Client: The target is a TIGR03067 domain-containing protein from Cytophagales: MQNILFTILFLYAMSAATSSTAQTFDGVWIPVKQELNGQPLPADSQSKLIIQGGTYTFETSYATDRGDSTYGDGKMDIYSRDGANKGKHFKAIYKMVDDQLIVCYNLAGDRYPENFETQGNALFFLCVFQRQR

The starting binder is a nanobody: QVQLQESGGGLVQAGGSLRLSCAASERIENLFAVGWFRQAPGREREFLAQIVVRIGSAYYAESVKDRTTISRDNAKNTVYLEMNNLNADDTGIYFCAAGKGFLARKPEDFDYWGQGTQVTVSS

The predicted pose of the binder on its target:
Amino acid sequence: MQNILFTILFLYAMSAATSSTAQTFDGVWIPVKQELNGQPLPADSQSKLIIQGGTYTFETSYATDRGDSTYGDGKMDIYSRDGANKGKHFKAIYKMVDDQLIVCYNLAGDRYPENFETQGNALFFLCVFQRQR
Amino acid sequence: QVQLQESGGGLVQAGGSLRLSCAASERIENLFAVGWFRQAPGREREFLAQIVVRIGSAYYAESVKDRTTISRDNAKNTVYLEMNNLNADDTGIYFCAAGKGFLARKPEDFDYWGQGTQVTVSS
Repeated sequence: MQNILFTILFLYAMSAATSSTAQTFDGVWIPVKQELNGQPLPADSQSKLIIQGGTYTFETSYATDRGDSTYGDGKMDIYSRDGANKGKHFKAIYKMVDDQLIVCYNLAGDRYPENFETQGNALFFLCVFQRQR
Repeated sequence: QVQLQESGGGLVQAGGSLRLSCAASERIENLFAVGWFRQAPGREREFLAQIVVRIGSAYYAESVKDRTTISRDNAKNTVYLEMNNLNADDTGIYFCAAGKGFLARKPEDFDYWGQGTQVTVSS
């Protein structure tokens, strides 16, 4: 009885500690490649993505988008709360390649992309980010 | 505040062509997309076409893609809609719309709307 209860509490603690070591993308990210439905979509020179904990800000010379993001296991969910995309939910997949963060967004928000190809999907947006500094 | 003004509506013959213009009050490069919708009597607004203004990439509703062209002229802050082989079902009010956010091709994804221009197709 005593050992079983102690074991359960230990597993909860380990679970919490494991979660605290999850990958984090906090920082400022500069888009170096963007693509929508298989076509290049150049970022303007002022574009940046700021990730801080569970929040994000995406800035361009013409718009700002702020909200909450969650990510893990190669999947990301973006909930815009303020700015150009207010009220929209995007589902995305991501990977790291050579210190670049590659994100493929489904701007319809109805399912995660299955791969990083956007051609043939009118609302699939690919962005390759490089960390600033 | 972006203001949009449609022009080029009116009466056209069946089998003819529609050529509409949408003039914007500011540089269209400050927008993400400009699109065209129409509303036939008694029906909901129907997406026709949109253009991602910075790259000129165009997307069309399946029902009209074979006879429709959307284009832009950044120097004139204007987006154009051309549609050929008109029929009576093309009668309605045509709206220009614009947004600063990502594309979703739904009316609620567009932040700015023109007042609309009537197109009537005679048989």

What is the site like?

Consultant: The target's strands supply hydrophobic L36, F90 and F125, plus charged K88. Its loops add L41, Y62, L107 and L123, and polar N37, Q39 and N85. Numbering is sequential along each chain, not by antibody convention. All structures and outcomes here are computed, not measured.

Client: The first design makes binder mutations I55→Y in CDR2, with F102→M and D109→Y in CDR3. How does it fare?

Consultant: It scores below the start, which remains the parent sequence. Neither has a reliable placement on the target, so contacts cannot explain the difference.

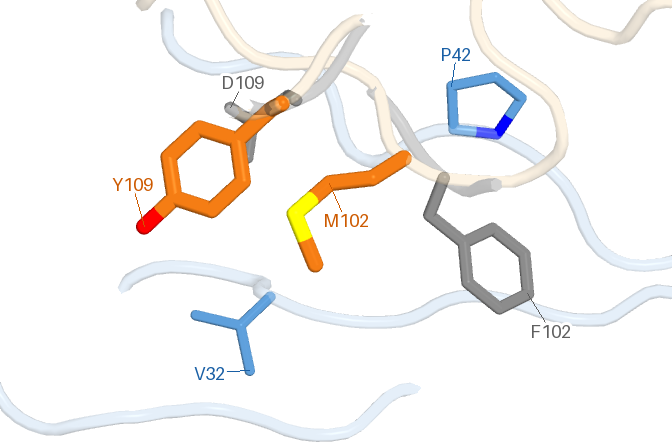
F102→M and D109→Y near target V32 and P42, with the old binder overlaid on the new pose (old side chains gray, new orange, target blue). Dashes in these pictures mark polar contacts in a single prediction; the text goes by what most predictions agree on, which may be fewer bonds.

Client: What about L103→A in CDR3, where the leucine has no established contacts?

Consultant: Computed binding goes up, and this becomes the parent sequence. The nanobody now settles into place, with A103 grazing target K88 and L123. Leucine may have been too bulky for the loop to seat.

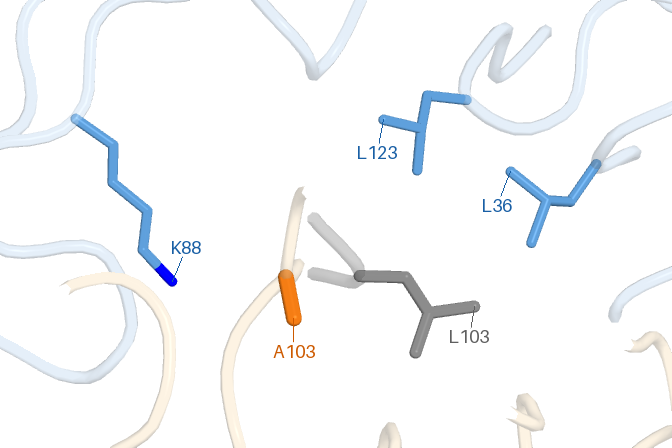
L103→A with target L36, K88 and L123.

Client: Next come F102→Q and A103→M. Beside that lightly engaged alanine, F102 rests on target F90, L107 and F125, and its backbone hydrogen-bonds to N85 and K88.

Consultant: The pair is predicted to be very damaging, leaving no dependable pose. Lost aromatic packing or crowding at 103 could be responsible.

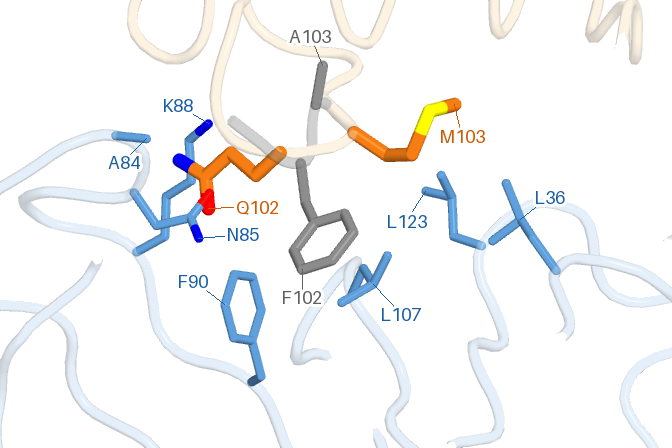
F102→Q and A103→M overlaid on the earlier pose, near target K88, F90 and L107.

Client: And N30→R in CDR1 with G101→N in CDR3? N30 has no stable partner, while G101 skims target A84, N85 and K88.

Consultant: This scores above the parent sequence and replaces it. N101 hydrogen-bonds to target N85, while R30 stays unengaged. The pose shifts: binder I55, S57 and F102 gain contacts with target Q39, N37 and L36, respectively, while R54 and the F102 backbone lose hydrogen bonds. The new amide may help, though neither mutation is isolated.

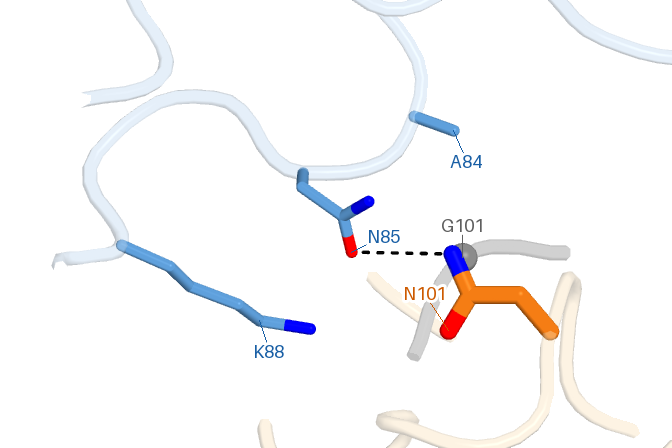
G101→N with target A84, N85 and K88.

Client: What of R54→N with A103→L? R54, in CDR2, brushes target P42. A103 now lies against target F90 and L107, its backbone bonded to K88.

Consultant: Computed binding goes down sharply, and the placement becomes uncertain. That fits leucine being too large here, although R54→N may contribute.

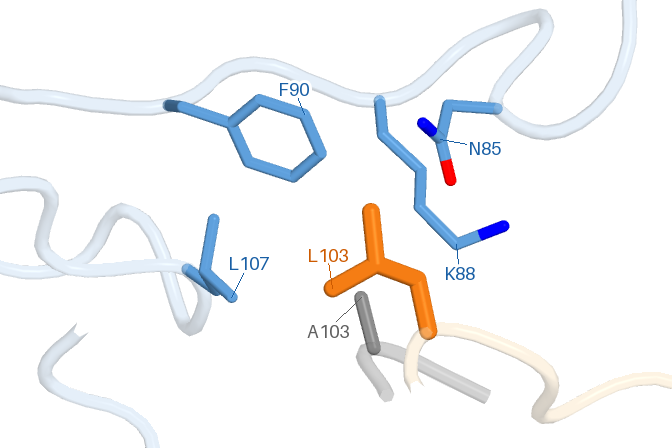
A103→L with target N85, K88, F90 and L107.

Client: Suppose CDR3 takes N101→G, F102→G and R105→Y. N101 bonds to target N85, and F102 contacts L36 and L41. R105, near the like-charged target K88, leans on A108 and bonds to the L107 and A108 backbones.

Consultant: That design scores far below the parent sequence and has no clear pose. The glycines remove interacting side chains and probably loosen the loop, but the blame cannot be divided.

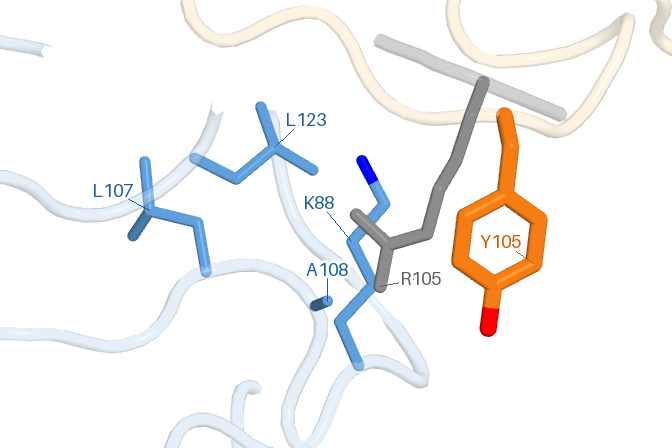
R105→Y overlaid on the earlier pose, near target K88, L107 and A108.

Client: How about F102→N alone, replacing the ring against target L36 and L41?

Consultant: It is predicted to be severely damaging, with no trustworthy placement. A small polar amide presumably cannot cover those leucines as phenylalanine does.

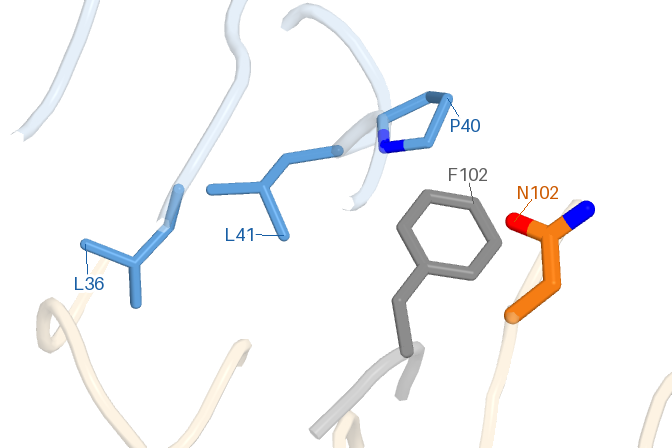
F102→N with target L36, P40 and L41.

Client: Another design combines Y59→S, A103→L and R105→Q. Y59, in CDR2, covers target A122 and L123, A103 meets F90 and L107, and R105 reaches the L107 and A108 backbones.

Consultant: Computed binding drops steeply, and no definite pose emerges. Leucine at 103 is again a suspect, alongside the lost tyrosine packing and arginine hydrogen bonds.

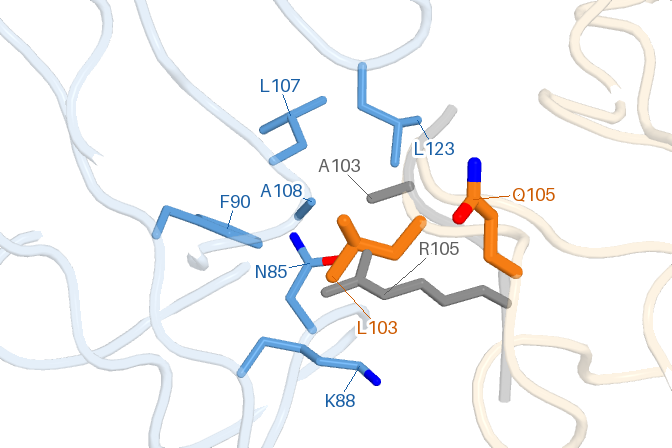
A103→L and R105→Q with target K88, F90, L107 and A108.

Client: What happens with F32→W, I55→V and K100→H, one in each CDR? F32 touches target Y62, I55 touches L36 and Q39, and K100 has no lasting contact.

Consultant: Together they are predicted to be advantageous, and all are carried forward. W32 and H100 both pack against target Y62, V55 sits on Q39 and L41, and F102 picks up F125. More ring surface around the target tyrosine is a plausible reason.

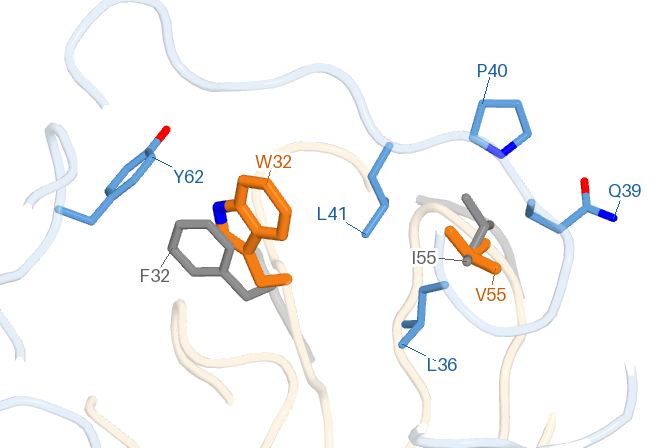
I55→V and F32→W with target L36, Q39, L41 and Y62.

Client: Then V55→P and A58→L in CDR2? The valine meets target Q39 and L41, while A58 only just reaches A122.

Consultant: The result scores far below the parent sequence, without a settled pose. Proline may distort the loop, or leucine may not fit.

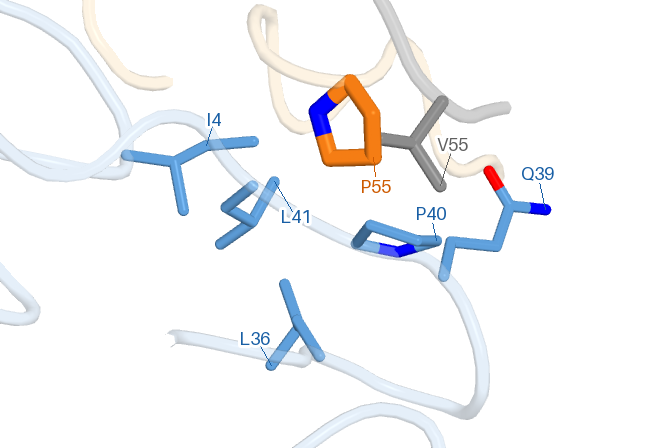
V55→P with target L36, Q39, P40 and L41.

Client: Consider Y59→H, R105→K and D109→N. Y59 contacts target A122 and L123, R105 engages A108 and the L107 backbone, and D109 forms a salt bridge with K88.

Consultant: Computed binding goes down a long way. H59 merely grazes target A122, K105 disengages, and N109 makes a hydrogen bond to K88 in place of the salt bridge. Even conservative mutations seem to give up useful reach and charge, despite new packing by binder W32.

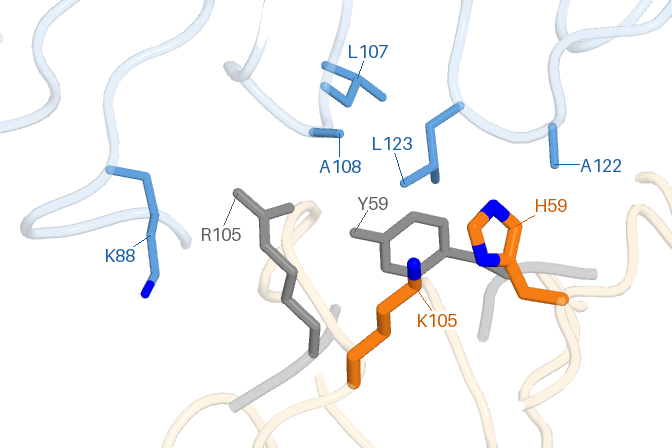
Y59→H and R105→K with target L107, A108, A122 and L123.

Client: And A58→W with F102→V? A58 skims target A122, while F102 nestles among L36, L41, L107 and F125.

Consultant: They are predicted to be highly damaging. W58 adds no real contact, and V102 hardly reaches the target's leucines, suggesting that 102 needs size as well as hydrophobicity.

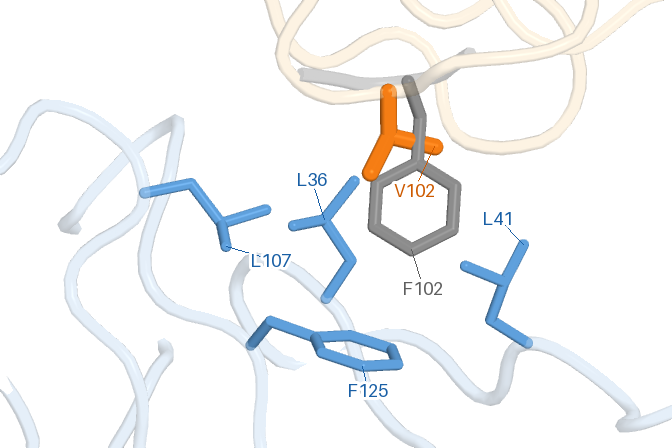
F102→V with target L36, L41, L107 and F125.

Client: What does A103→N do alone? The alanine packs against target F90 and L107, with a backbone bond to K88.

Consultant: It scores below the parent sequence. N103 keeps the target K88 and L107 contacts and adds a hydrogen bond to the L107 backbone, but loses F90. Here the new bond may not repay the lost packing.

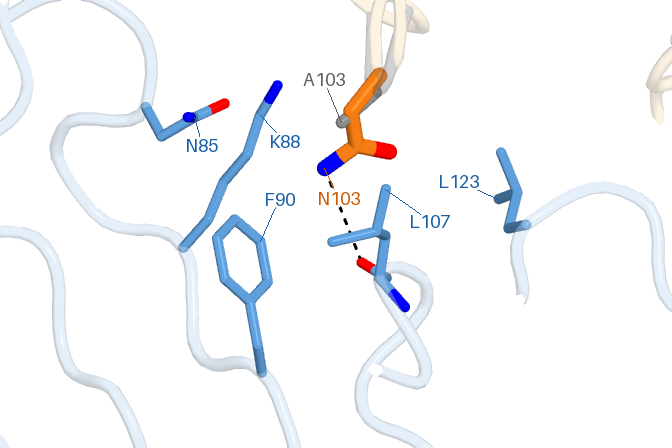
A103→N with target K88, F90 and L107.

Client: And F102→R, amid target L36, L41, L107 and F125?

Consultant: Computed binding falls heavily, and the pose is no longer reliable. Arginine is large, but its charge probably suits this hydrophobic patch poorly.

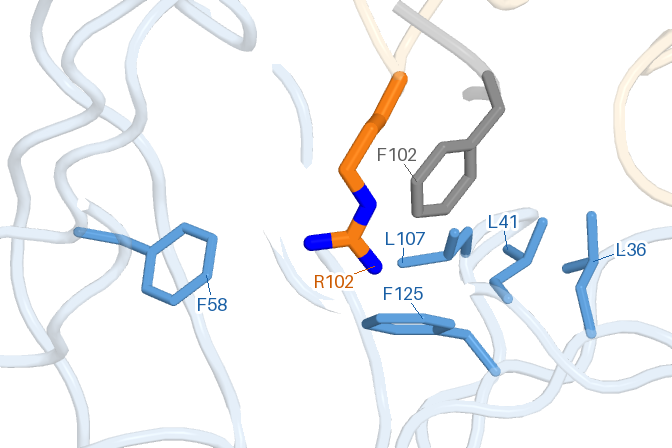
F102→R overlaid on the earlier pose, near target L36, L41, L107 and F125.

Client: How about V55→I and N101→T? V55 touches target Q39 and L41, and N101 bonds to N85 and the A84 backbone.

Consultant: This is predicted to be damaging. I55 contacts target L36 and L41, and T101 keeps N85 but loses A84. Binder S57 also loses its hydrogen bonds and H100 its packing, which may add to the cost.

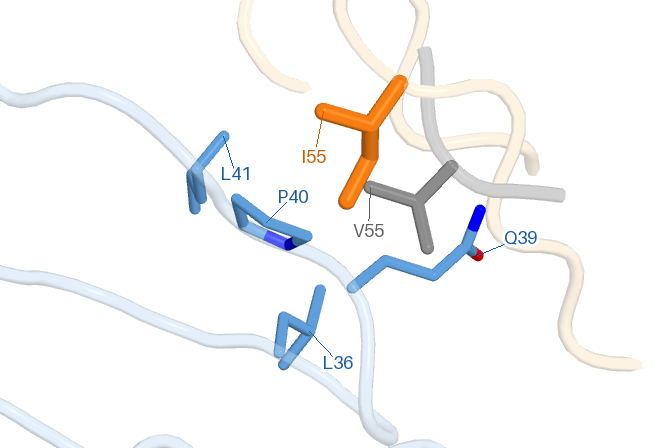
V55→I with target L36, Q39, P40 and L41.

Client: What about S57→T with F102→K? S57 bonds to target N37 and the A122 backbone, and F102 occupies the hydrophobic patch.

Consultant: The design scores far below the parent sequence, with no convincing placement. A charge at 102 could suffice to explain that, so threonine's effect is unknown.

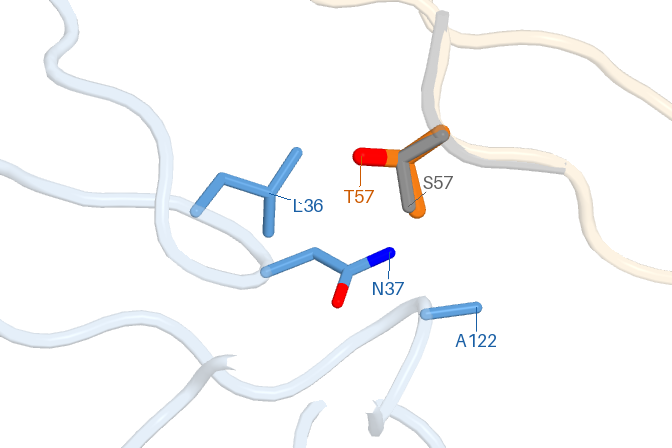
S57→T overlaid on the earlier pose, near target L36, N37 and A122.

Client: And A103→N with A104→P? A103 contacts target K88, F90 and L107, while A104 brushes K88.

Consultant: Computed binding goes up greatly, and both are kept. N103 again bonds to target K88 and the L107 backbone, while P104 has no consistent contact. Binder W32 gains target L36 and F125, and R30 gains Y62, though N101 and R105 each lose a hydrogen bond. Since A103→N alone scores lower, proline probably helps by shaping the loop, but it is never tested alone.

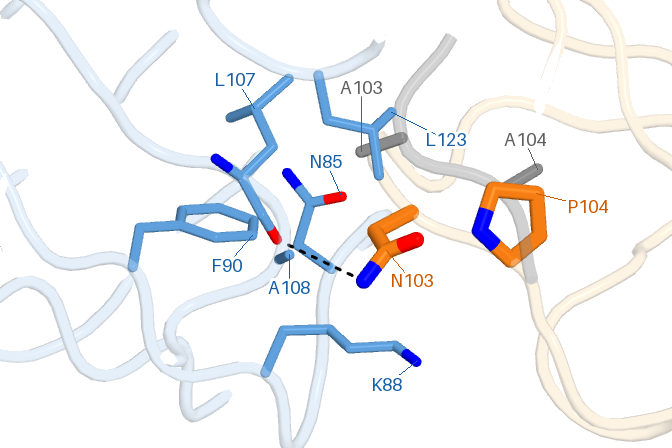
A103→N and A104→P with target K88, F90, L107 and A108.

Client: Which design is best overall?

Consultant: That one, which scores far above the start and has a confidently predicted interface. It carries N30→R, F32→W, I55→V, K100→H, G101→N, L103→N and A104→P: QVQLQESGGGLVQAGGSLRLSCAASERIERLWAVGWFRQAPGREREFLAQIVVRVGSAYYAESVKDRTTISRDNAKNTVYLEMNNLNADDTGIYFCAAGHNFNPRKPEDFDYWGQGTQVTVSS

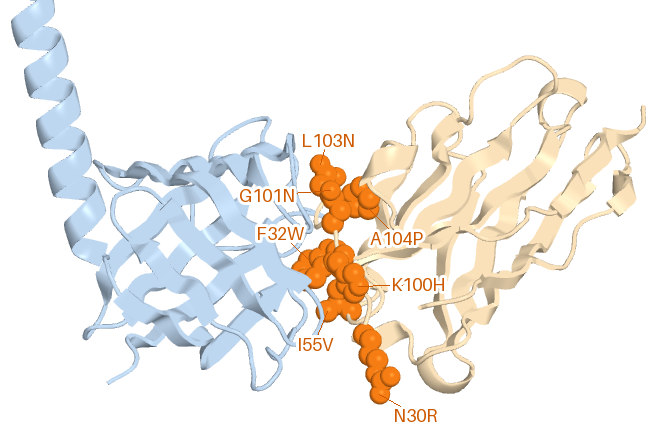
The final complex, target pale blue and binder pale orange, with side chains that differ from the start as orange spheres.

Client: So what does this target want from a binder?

Consultant: The predictions favor hydrophobic packing edged by hydrogen bonds. The clearest preference is phenylalanine at binder 102, which ends up against target N85, F90 and L107. Binder W32 and V55 cover target L36 and L41, Y59 covers L123, and R30 and H100 meet Y62. Short polar side chains suit 57, 101 and 103, with N103 favored alongside P104, and acidic D109 pairs with target K88. Most of these preferences rest on combined mutations.

The predictions argue against small, polar or charged residues at 102 and, less certainly, leucine or methionine at 103, proline at 55 and bulk at 58.